# Antibody Fv substitutions at the XisI interface

Target, the XisI protein from Cyanophyceae: METITYQQLIKDIIENYAHKHPQDNDIETQIVCDTINNHYLLLYVGWQGEKQIYGCPIHVDIKDNKFWIQRDLTEQGIASQLLESGVSKENIVLGFRSPFNRKFTDFATP

Starting antibody Fv: VH: QVQLQESGPGLVKPSQTLSLTCSFSGFSLTDPGVQVGWIRQPSGKGLEWLAHIQFLDYKYYNPSLKSRLTISKDTSKNQVSLKITSVTAADTAVYFCARIEIQDRKIDSWGQGTLVTVSS VL: DIQMTQSTSSLSASVGDRVTITCRASQSIYGELNWYQQKPGKAVKLLIYWASILESGVPSRFSGSGSGTDYTLTISSLQQEDFATYFCQQSYSAIYTFGQGTKLEIK

Structure prediction before any mutation:
Amino acid sequence: METITYQQLIKDIIENYAHKHPQDNDIETQIVCDTINNHYLLLYVGWQGEKQIYGCPIHVDIKDNKFWIQRDLTEQGIASQLLESGVSKENIVLGFRSPFNRKFTDFATP
Amino acid sequence: QVQLQESGPGLVKPSQTLSLTCSFSGFSLTDPGVQVGWIRQPSGKGLEWLAHIQFLDYKYYNPSLKSRLTISKDTSKNQVSLKITSVTAADTAVYFCARIEIQDRKIDSWGQGTLVTVSS
Amino acid sequence: DIQMTQSTSSLSASVGDRVTITCRASQSIYGELNWYQQKPGKAVKLLIYWASILESGVPSRFSGSGSGTDYTLTISSLQQEDFATYFCQQSYSAIYTFGQGTKLEIK
């Protein structure tokens, strides 16, 4: 009951980011947490004048007890926040890097 | 093609406010994947990051200088501005504006730089 | 702040030489290390990001390696146009910091 799960950790990271970064009246921030399939996203949705804004600053999946960082447009970085929360580097995959390029990081290659 | 160009006063007297403008093209700060920032270099010395600004007016400052720095943007004009208050001779440097690609965490385009001298 | 140290401030080498420039971080930066080239009167140029990924348009004679706290930039066969000052920079922290630079001079 009181165990902090990887699901709760990434949800907390996304919510904290959204609270620290207030949004424009014309652009909505949407938090999408699919705990069944383990997809955790933050989306920007809206308009700036005549330009449609649709973007995903955060996308993290949980696969095989590892965090897969598929997209990270945060200043602080999702990997560093996970490390500071006690997640081992072997349980973090830079999903936005090709499988070849992951071999040259300190993180897992899956 | 991404281009950035700095504009500044050249000469500023001590205790005054230094104002810099970066005009850029080939991208927009409506893209949440990029930032525009400022880096300076005193003559013959290393590079020092000052500040950058991102989509939705998110702002980040070097903590050692934060009390003196203000960064702002005008998205419709593709411009970013930096102000440094209470300047001293230590603020004499070449000032660069630059684009940061956030996912790769790289500074992938730099302006030519503009020299600012603080002198009485 | 994460301090970046380039212990060698100046290097002399000849065209065709293999040159290695080193950079050390004050803590682990998990491969989040970039290399830049600066020539007088020119815009600074990104060469390598994430320790080893070559930026588009950069000649393949440039390569990067390292992990943890220790990183290197290698030029496999030095060319006339390669004399410049080279800076490392960590991007692990939101507070970007740079090495002091290594000036590469051609004999």

Binder residues are marked HC (heavy chain) or LC (light chain), and unmarked residues belong to the target. Numbering is sequential along each chain. All structures and binding changes were computed predictions, with nothing measured in the lab.

The heavy chain covered His21, Tyr44, Lys51 and the stretch from Arg71 to Glu75, and reached Arg97. The light chain lay over Leu83, Leu94, Phe96 and the segment from Asn101 to Phe107. Each design was made from the current lead, initially the starting Fv.

## The CDR-L1 contact and the Tyr44 surface

HC L56I with LC Y30N/I53N was predicted to be a large setback. HC Leu56 had rested against Ile27 and Tyr44, LC Tyr30 against Leu83, Lys89, Asp106 and Phe107, and LC Ile53 against Arg97 and Asn101. The variant could not be placed reliably, but two small amides plausibly supplied too little nonpolar surface.

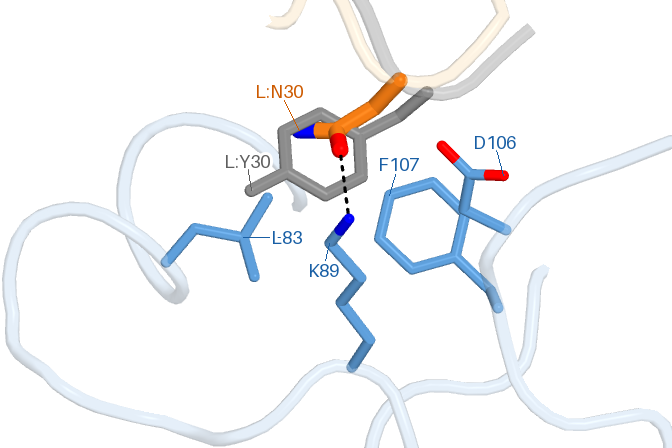
LC Y30N near Leu83, Lys89, Asp106 and Phe107, with the old side chain gray, the new one orange and target residues blue. Only one of the repeated predictions is pictured each time, with dashes for its possible hydrogen bonds; the text counts only contacts that most of the models share.

HC P32W/D104W with LC Y30K seemed to hurt predicted binding badly. No trustworthy complex emerged. The substitutions removed the HC Asp104 charge that had paired with Arg97, put a bulky ring where HC Pro32 had met Tyr44, and brought a positive charge toward Lys89. Any of these could have contributed.

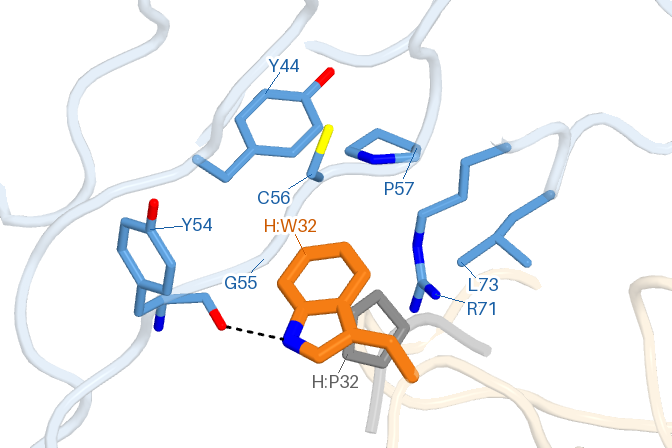
HC P32W among Tyr44, Gly55, Arg71 and Leu73.

With HC G33A/Y58S and LC W50Y, the binder was predicted to grip the target worse. HC Ala33 settled against Leu73, but HC Ser58 lost the tyrosine's hydrogen bonds to Gln23 and the His21 backbone. LC Tyr50 kept Leu94 and Thr105 while exchanging Phe96 for Arg97. Shrinking the two aromatic residues probably cost more than the added methyl group returned.

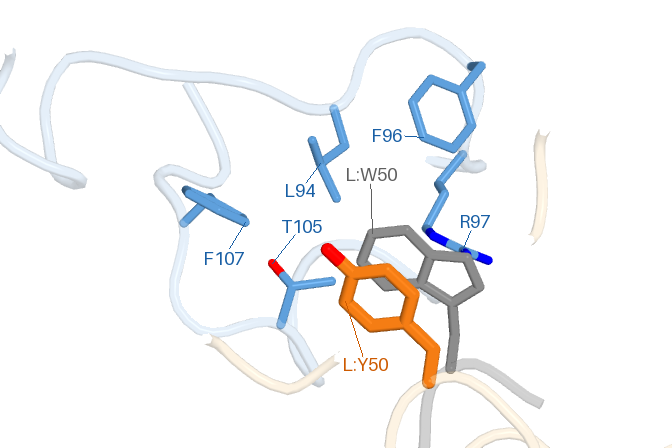
LC W50Y beside Leu94, Phe96, Arg97 and Thr105.

Compared with the current lead, HC G33K ranked about equally for predicted binding. The lysine lay against Leu73, which glycine had only grazed, but approached the like-charged Arg71. HC Pro32 also left Tyr44, and LC Trp50 left Phe96, so gains and losses may have cancelled.

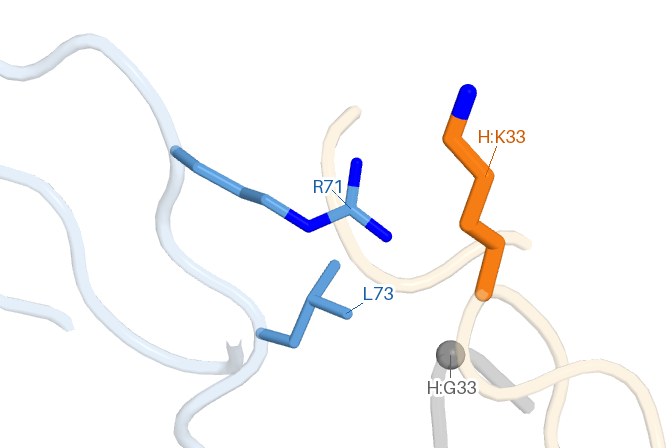
HC G33K next to Arg71 and Leu73.

HC L56K was likely a wash for modelled binding. Lysine kept leucine's contact with Tyr44 and replaced its packing against Ile27 with hydrogen bonds to Thr29 and the Ile27 backbone. Its long aliphatic stem apparently stood in for leucine, while the polar tip brought no net gain.

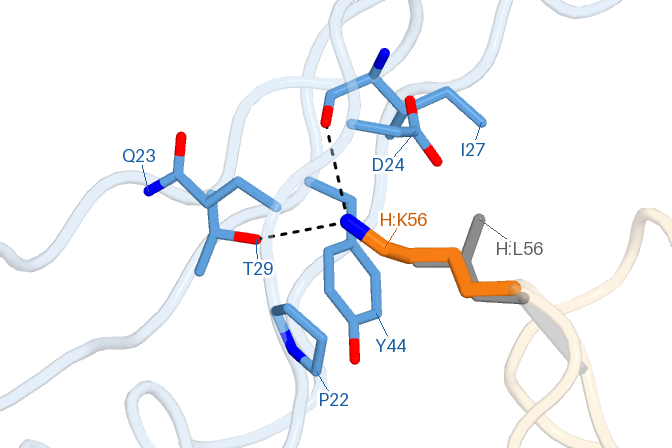
HC L56K with Ile27, Thr29 and Tyr44.

HC Q103E with LC Y30N/Y92L appeared very damaging to computed binding, and its binding geometry was uncertain. HC Gln103 had contacted Arg71, Phe96 and the Asp72 backbone, while both LC tyrosines had leaned on Leu83. Removing two rings from that patch was a possible cause.

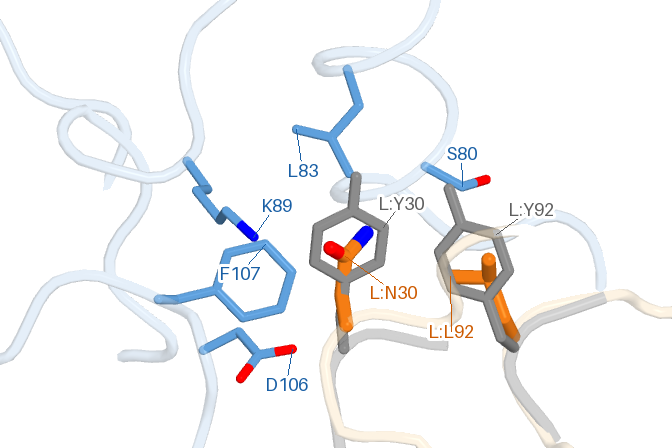
LC Y30N/Y92L around Ser80, Leu83, Lys89 and Phe107.

## Lys51, Arg71 and the flanking patches

With HC T30D/P32E/Y58H, the binder was expected to grip better, and it became the current lead. HC Asp30 turned a hydrogen bond with Lys51 into a salt bridge. HC Glu32 gave up proline's Tyr44 contact to lie along Gly55 and Leu73, hydrogen-bond to the Cys56 backbone and pair with Arg71. HC His58 kept the His21 packing and Gln23 hydrogen bond and also met Tyr44. Matching two basic residues with acids was a plausible explanation, although no substitution was tested alone.

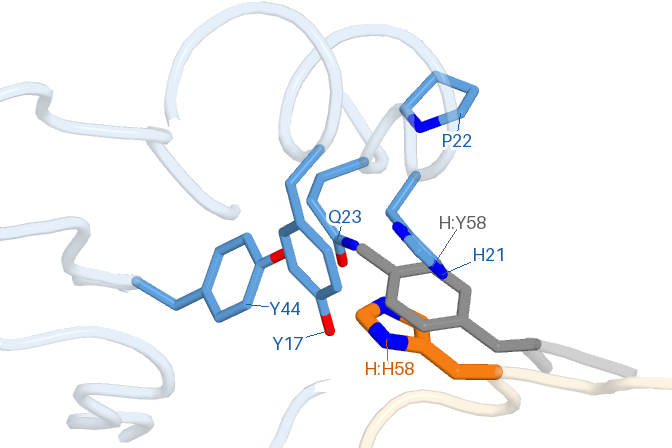
HC Y58H beside His21, Gln23 and Tyr44.

Against this new lead, HC I102R with LC Y30N/Y92F ranked lower for predicted binding. HC Arg102 added a hydrogen bond to the Leu73 backbone, and LC Asn30 made one to Lys89. However, neither LC Asn30 nor LC Phe92 retained contact with Leu83, suggesting that the new polar bonds did not repay the lost hydrophobic cover.

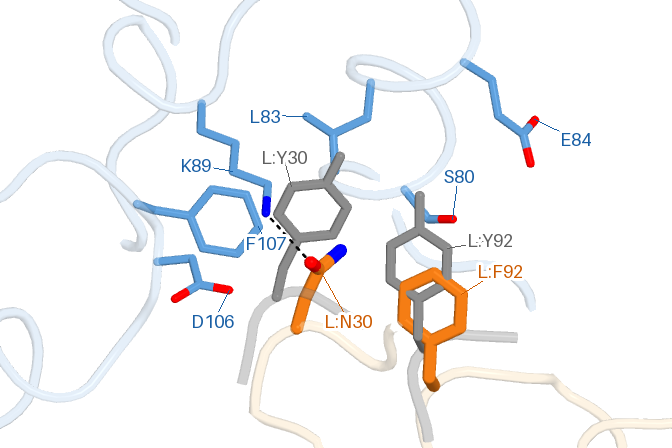
LC Y30N/Y92F near Ser80, Leu83, Lys89 and Phe107.

HC D30S/H58Y with LC A94S was a predicted setback. HC Ser30 lost the Lys51 salt bridge, and LC Ser94 touched Glu75 where alanine had touched Gln76. The restored HC Tyr58 added hydrogen bonds to Tyr44 and the His21 backbone. The missing charge pair may have outweighed these, though LC Tyr92 also slipped off Leu83.

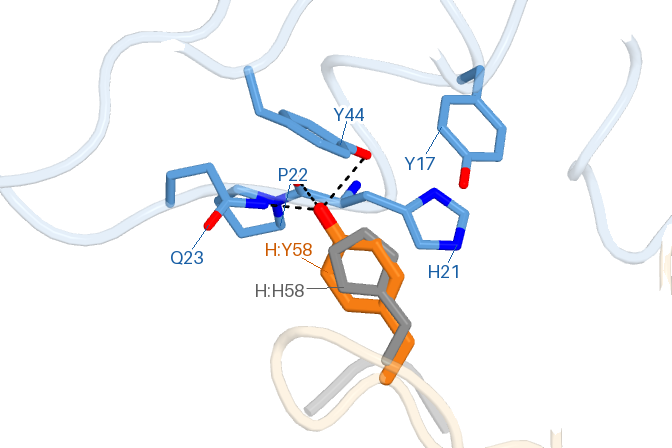
HC H58Y with His21, Gln23 and Tyr44.

HC Y60M with LC Y30N/G31D seemed to weaken modelled binding severely. HC Met60 lost the tyrosine's contact with Glu75, and LC Asn30 held Leu83 but neither Lys89 nor Phe107. LC Asp31 sat close to Asp106, probably adding repulsion to the lost packing.

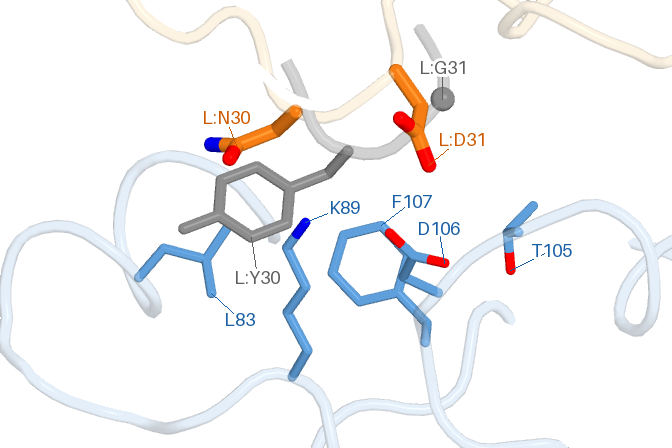
LC Y30N/G31D near Leu83, Lys89, Asp106 and Phe107.

## The Phe104 patch and the Glu75 loop

With LC I53F alone, the binder was predicted to hold the target more tightly, and the substitution was carried forward. Phenylalanine kept isoleucine's contacts with Arg97 and Asn101 and extended to Phe104 and Thr105, the latter no longer touched by LC Trp50. The larger, flat side chain apparently covered this patch more fully.

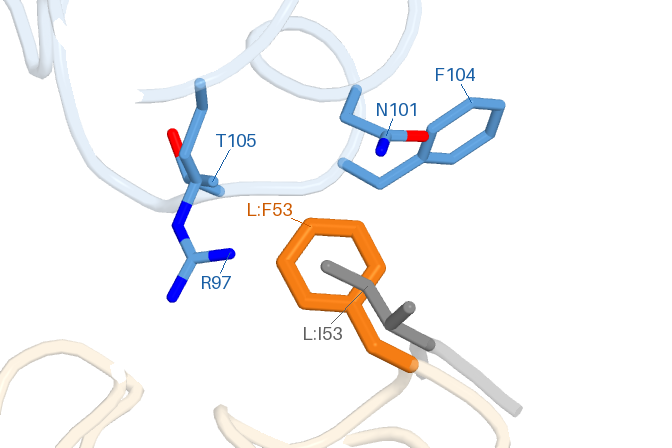
LC I53F against Arg97, Asn101, Phe104 and Thr105.

Set against the current lead, HC E32I/H58V with LC Y30D ranked far lower for computed binding. There was no dependable structure to inspect. Chemically, HC Ile32 could not preserve the Arg71 salt bridge, nor HC Val58 the hydrogen bonds to Tyr17 and Gln23, and LC Asp30 offered Leu83 little to pack against.

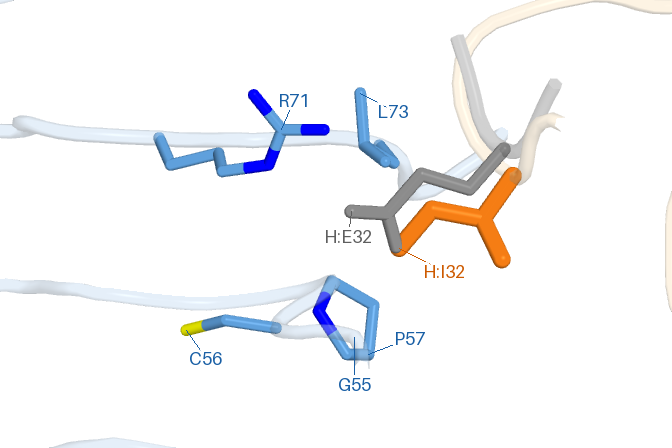
HC E32I among Gly55, Cys56, Arg71 and Leu73.

HC Q35R with LC Y30F/E32I was a predicted improvement and became the current lead. HC Gln35 had lacked a stable partner in the previous lead, whereas arginine paired with Glu75 and hydrogen-bonded to the Leu73 backbone. HC His52 also regained Glu75. LC Phe30 contacted Phe107 as well as Leu83 and Lys89, so the tyrosine hydroxyl seemed dispensable. LC Ile32, like the glutamate before it, only skimmed the target. The credit could not be divided among the three.

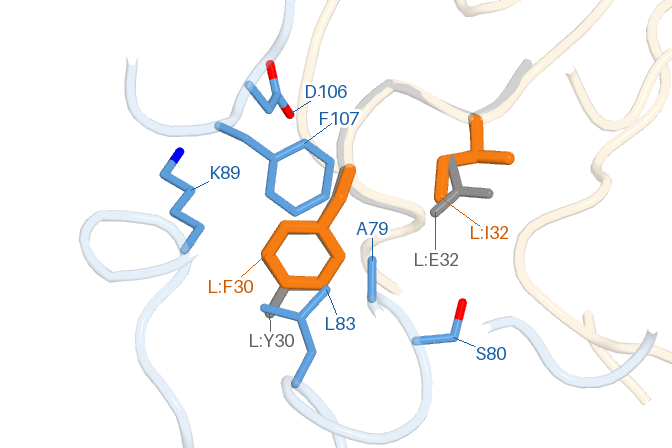
LC Y30F/E32I near Ser80, Leu83, Lys89 and Phe107.

## The Ser80 helix and the heavy-chain contacts

HC E32R/H52L with LC Y92N appeared to reduce predicted binding. Reversing the charge at HC position 32 removed the Arg71 salt bridge, and the nearby pairing of HC Asp30 with Lys51 went too. HC Leu52 could not hydrogen-bond to Glu75. LC Asn92 bonded to Ser80 but lost the ring's packing and its reach to Glu84.

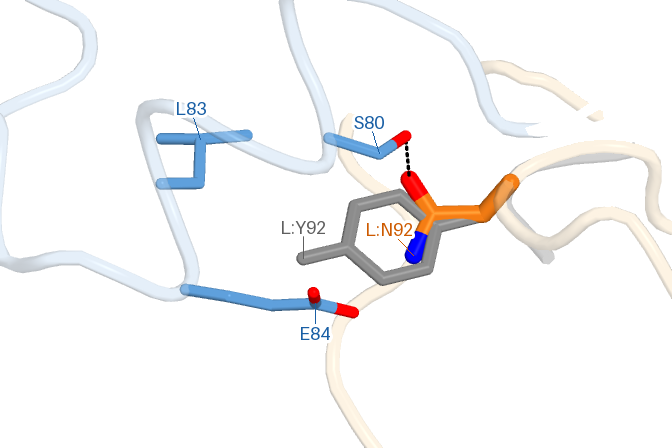
LC Y92N beside Ser80, Leu83 and Glu84.

With HC Y60R/I102V and LC F30R, the modelled grip was much weaker. HC Arg60 lost the tyrosine's hydrogen bonds to His21 and Glu75, HC Val102 no longer reached Glu75, and HC Arg35 and HC His52 lost their polar bonds to it. LC Arg30 paired with Asp106 but left Phe107 and approached the positive Lys89. Both regions probably suffered, despite each arginine having an acid nearby.

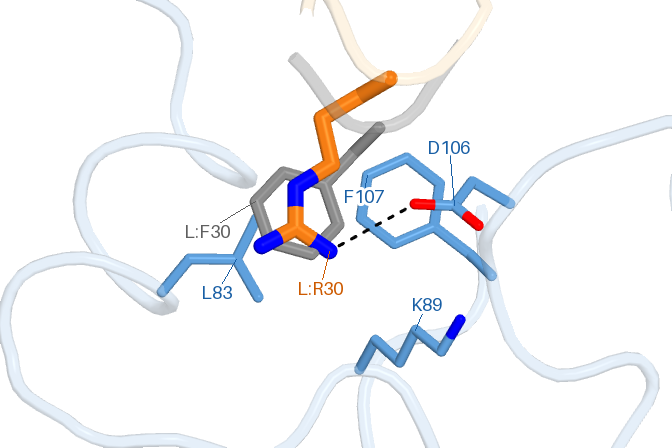
LC F30R among Leu83, Lys89, Asp106 and Phe107.

HC L56Y ranked about level with the current lead for predicted binding. Tyrosine kept leucine's contacts with Tyr44 and Ile53 and added Gln23, while HC His58 switched its hydrogen bond from Gln23 to the Pro22 backbone. As with lysine earlier, the position seemed tolerant and offered little to gain.

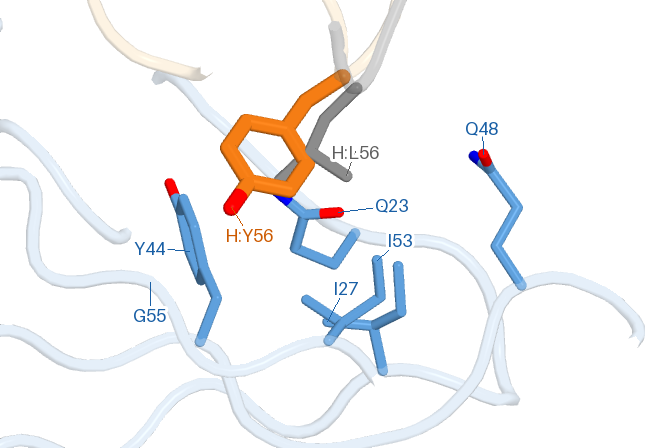
HC L56Y with Gln23, Tyr44 and Ile53.

HC R35L/I102T with LC Q27K was predicted to be a wash and was not kept. HC Leu35 lost arginine's bonds to Leu73 and Glu75, and HC Thr102 kept Leu73 but not Glu75. New salt bridges, from LC Lys27 to Glu84 and from HC Arg105 to Asp72, may have compensated.

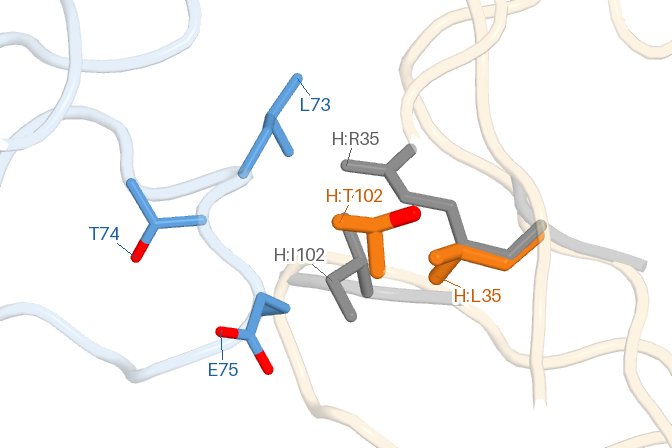
HC R35L/I102T beside Leu73, Thr74 and Glu75.

HC D30Q/I102R with LC Q27Y seemed to hurt computed binding. HC Arg102 paired with Glu75 and bonded to the Thr74 and Glu75 backbone, but HC Arg105 lost its own bonds to that stretch. HC Gln30 still touched Lys51, without a salt bridge. LC Tyr27 gained packing and a hydrogen bond at Glu84, apparently too little to offset these losses.

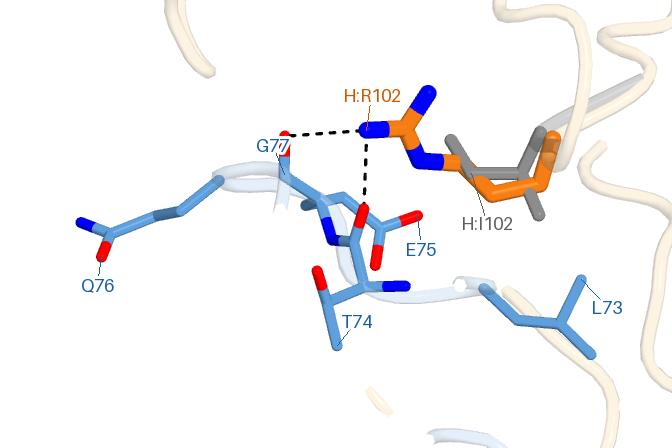
HC I102R along Leu73, Thr74, Glu75 and Gln76.

## The whole interface

The best design carried HC T30D/P32E/Q35R/Y58H and LC Y30F/E32I/I53F. It ranked far above the start for predicted binding, and its interface was modelled with confidence.

Final sequence: VH: QVQLQESGPGLVKPSQTLSLTCSFSGFSLDDEGVRVGWIRQPSGKGLEWLAHIQFLDHKYYNPSLKSRLTISKDTSKNQVSLKITSVTAADTAVYFCARIEIQDRKIDSWGQGTLVTVSS VL: DIQMTQSTSSLSASVGDRVTITCRASQSIFGILNWYQQKPGKAVKLLIYWASFLESGVPSRFSGSGSGTDYTLTISSLQQEDFATYFCQQSYSAIYTFGQGTKLEIK

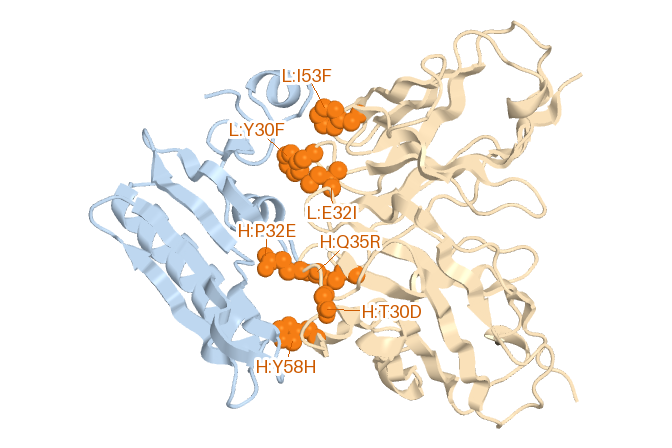
The final complex, with the target pale blue, the binder pale orange and side chains that differ from the start as orange spheres.

On the heavy chain, the predictions favored acids at positions 30 and 32, facing Lys51 and Arg71, with a hydrogen-bonding ring at 58 beside His21 and Gln23. Glu75 was held by HC Arg35, HC His52 and HC Tyr60, although the arginine could be given up in a design that gained salt bridges elsewhere. CDR-H3 retained HC Ile102 against Leu73, HC Asp104 paired with Arg97, and HC Arg105 on the backbone of the Glu75 loop. HC position 56 accepted leucine, lysine or tyrosine.

On the light chain, the predictions favored aromatic side chains: position 30 over Leu83 and Phe107, 50 over Leu94, 53 against Phe104, and 92 along Ser80 and Glu84. Only LC I53F was shown to help in isolation, so the other preferences rested on combined substitutions. Every design with asparagine or a charged residue at LC position 30 ranked lower, as did both with arginine at HC position 102. The predictions also argued against removing either introduced CDR-H1 acid, placing an acid beside Asp106, or trading aromatic packing for an extra polar bond.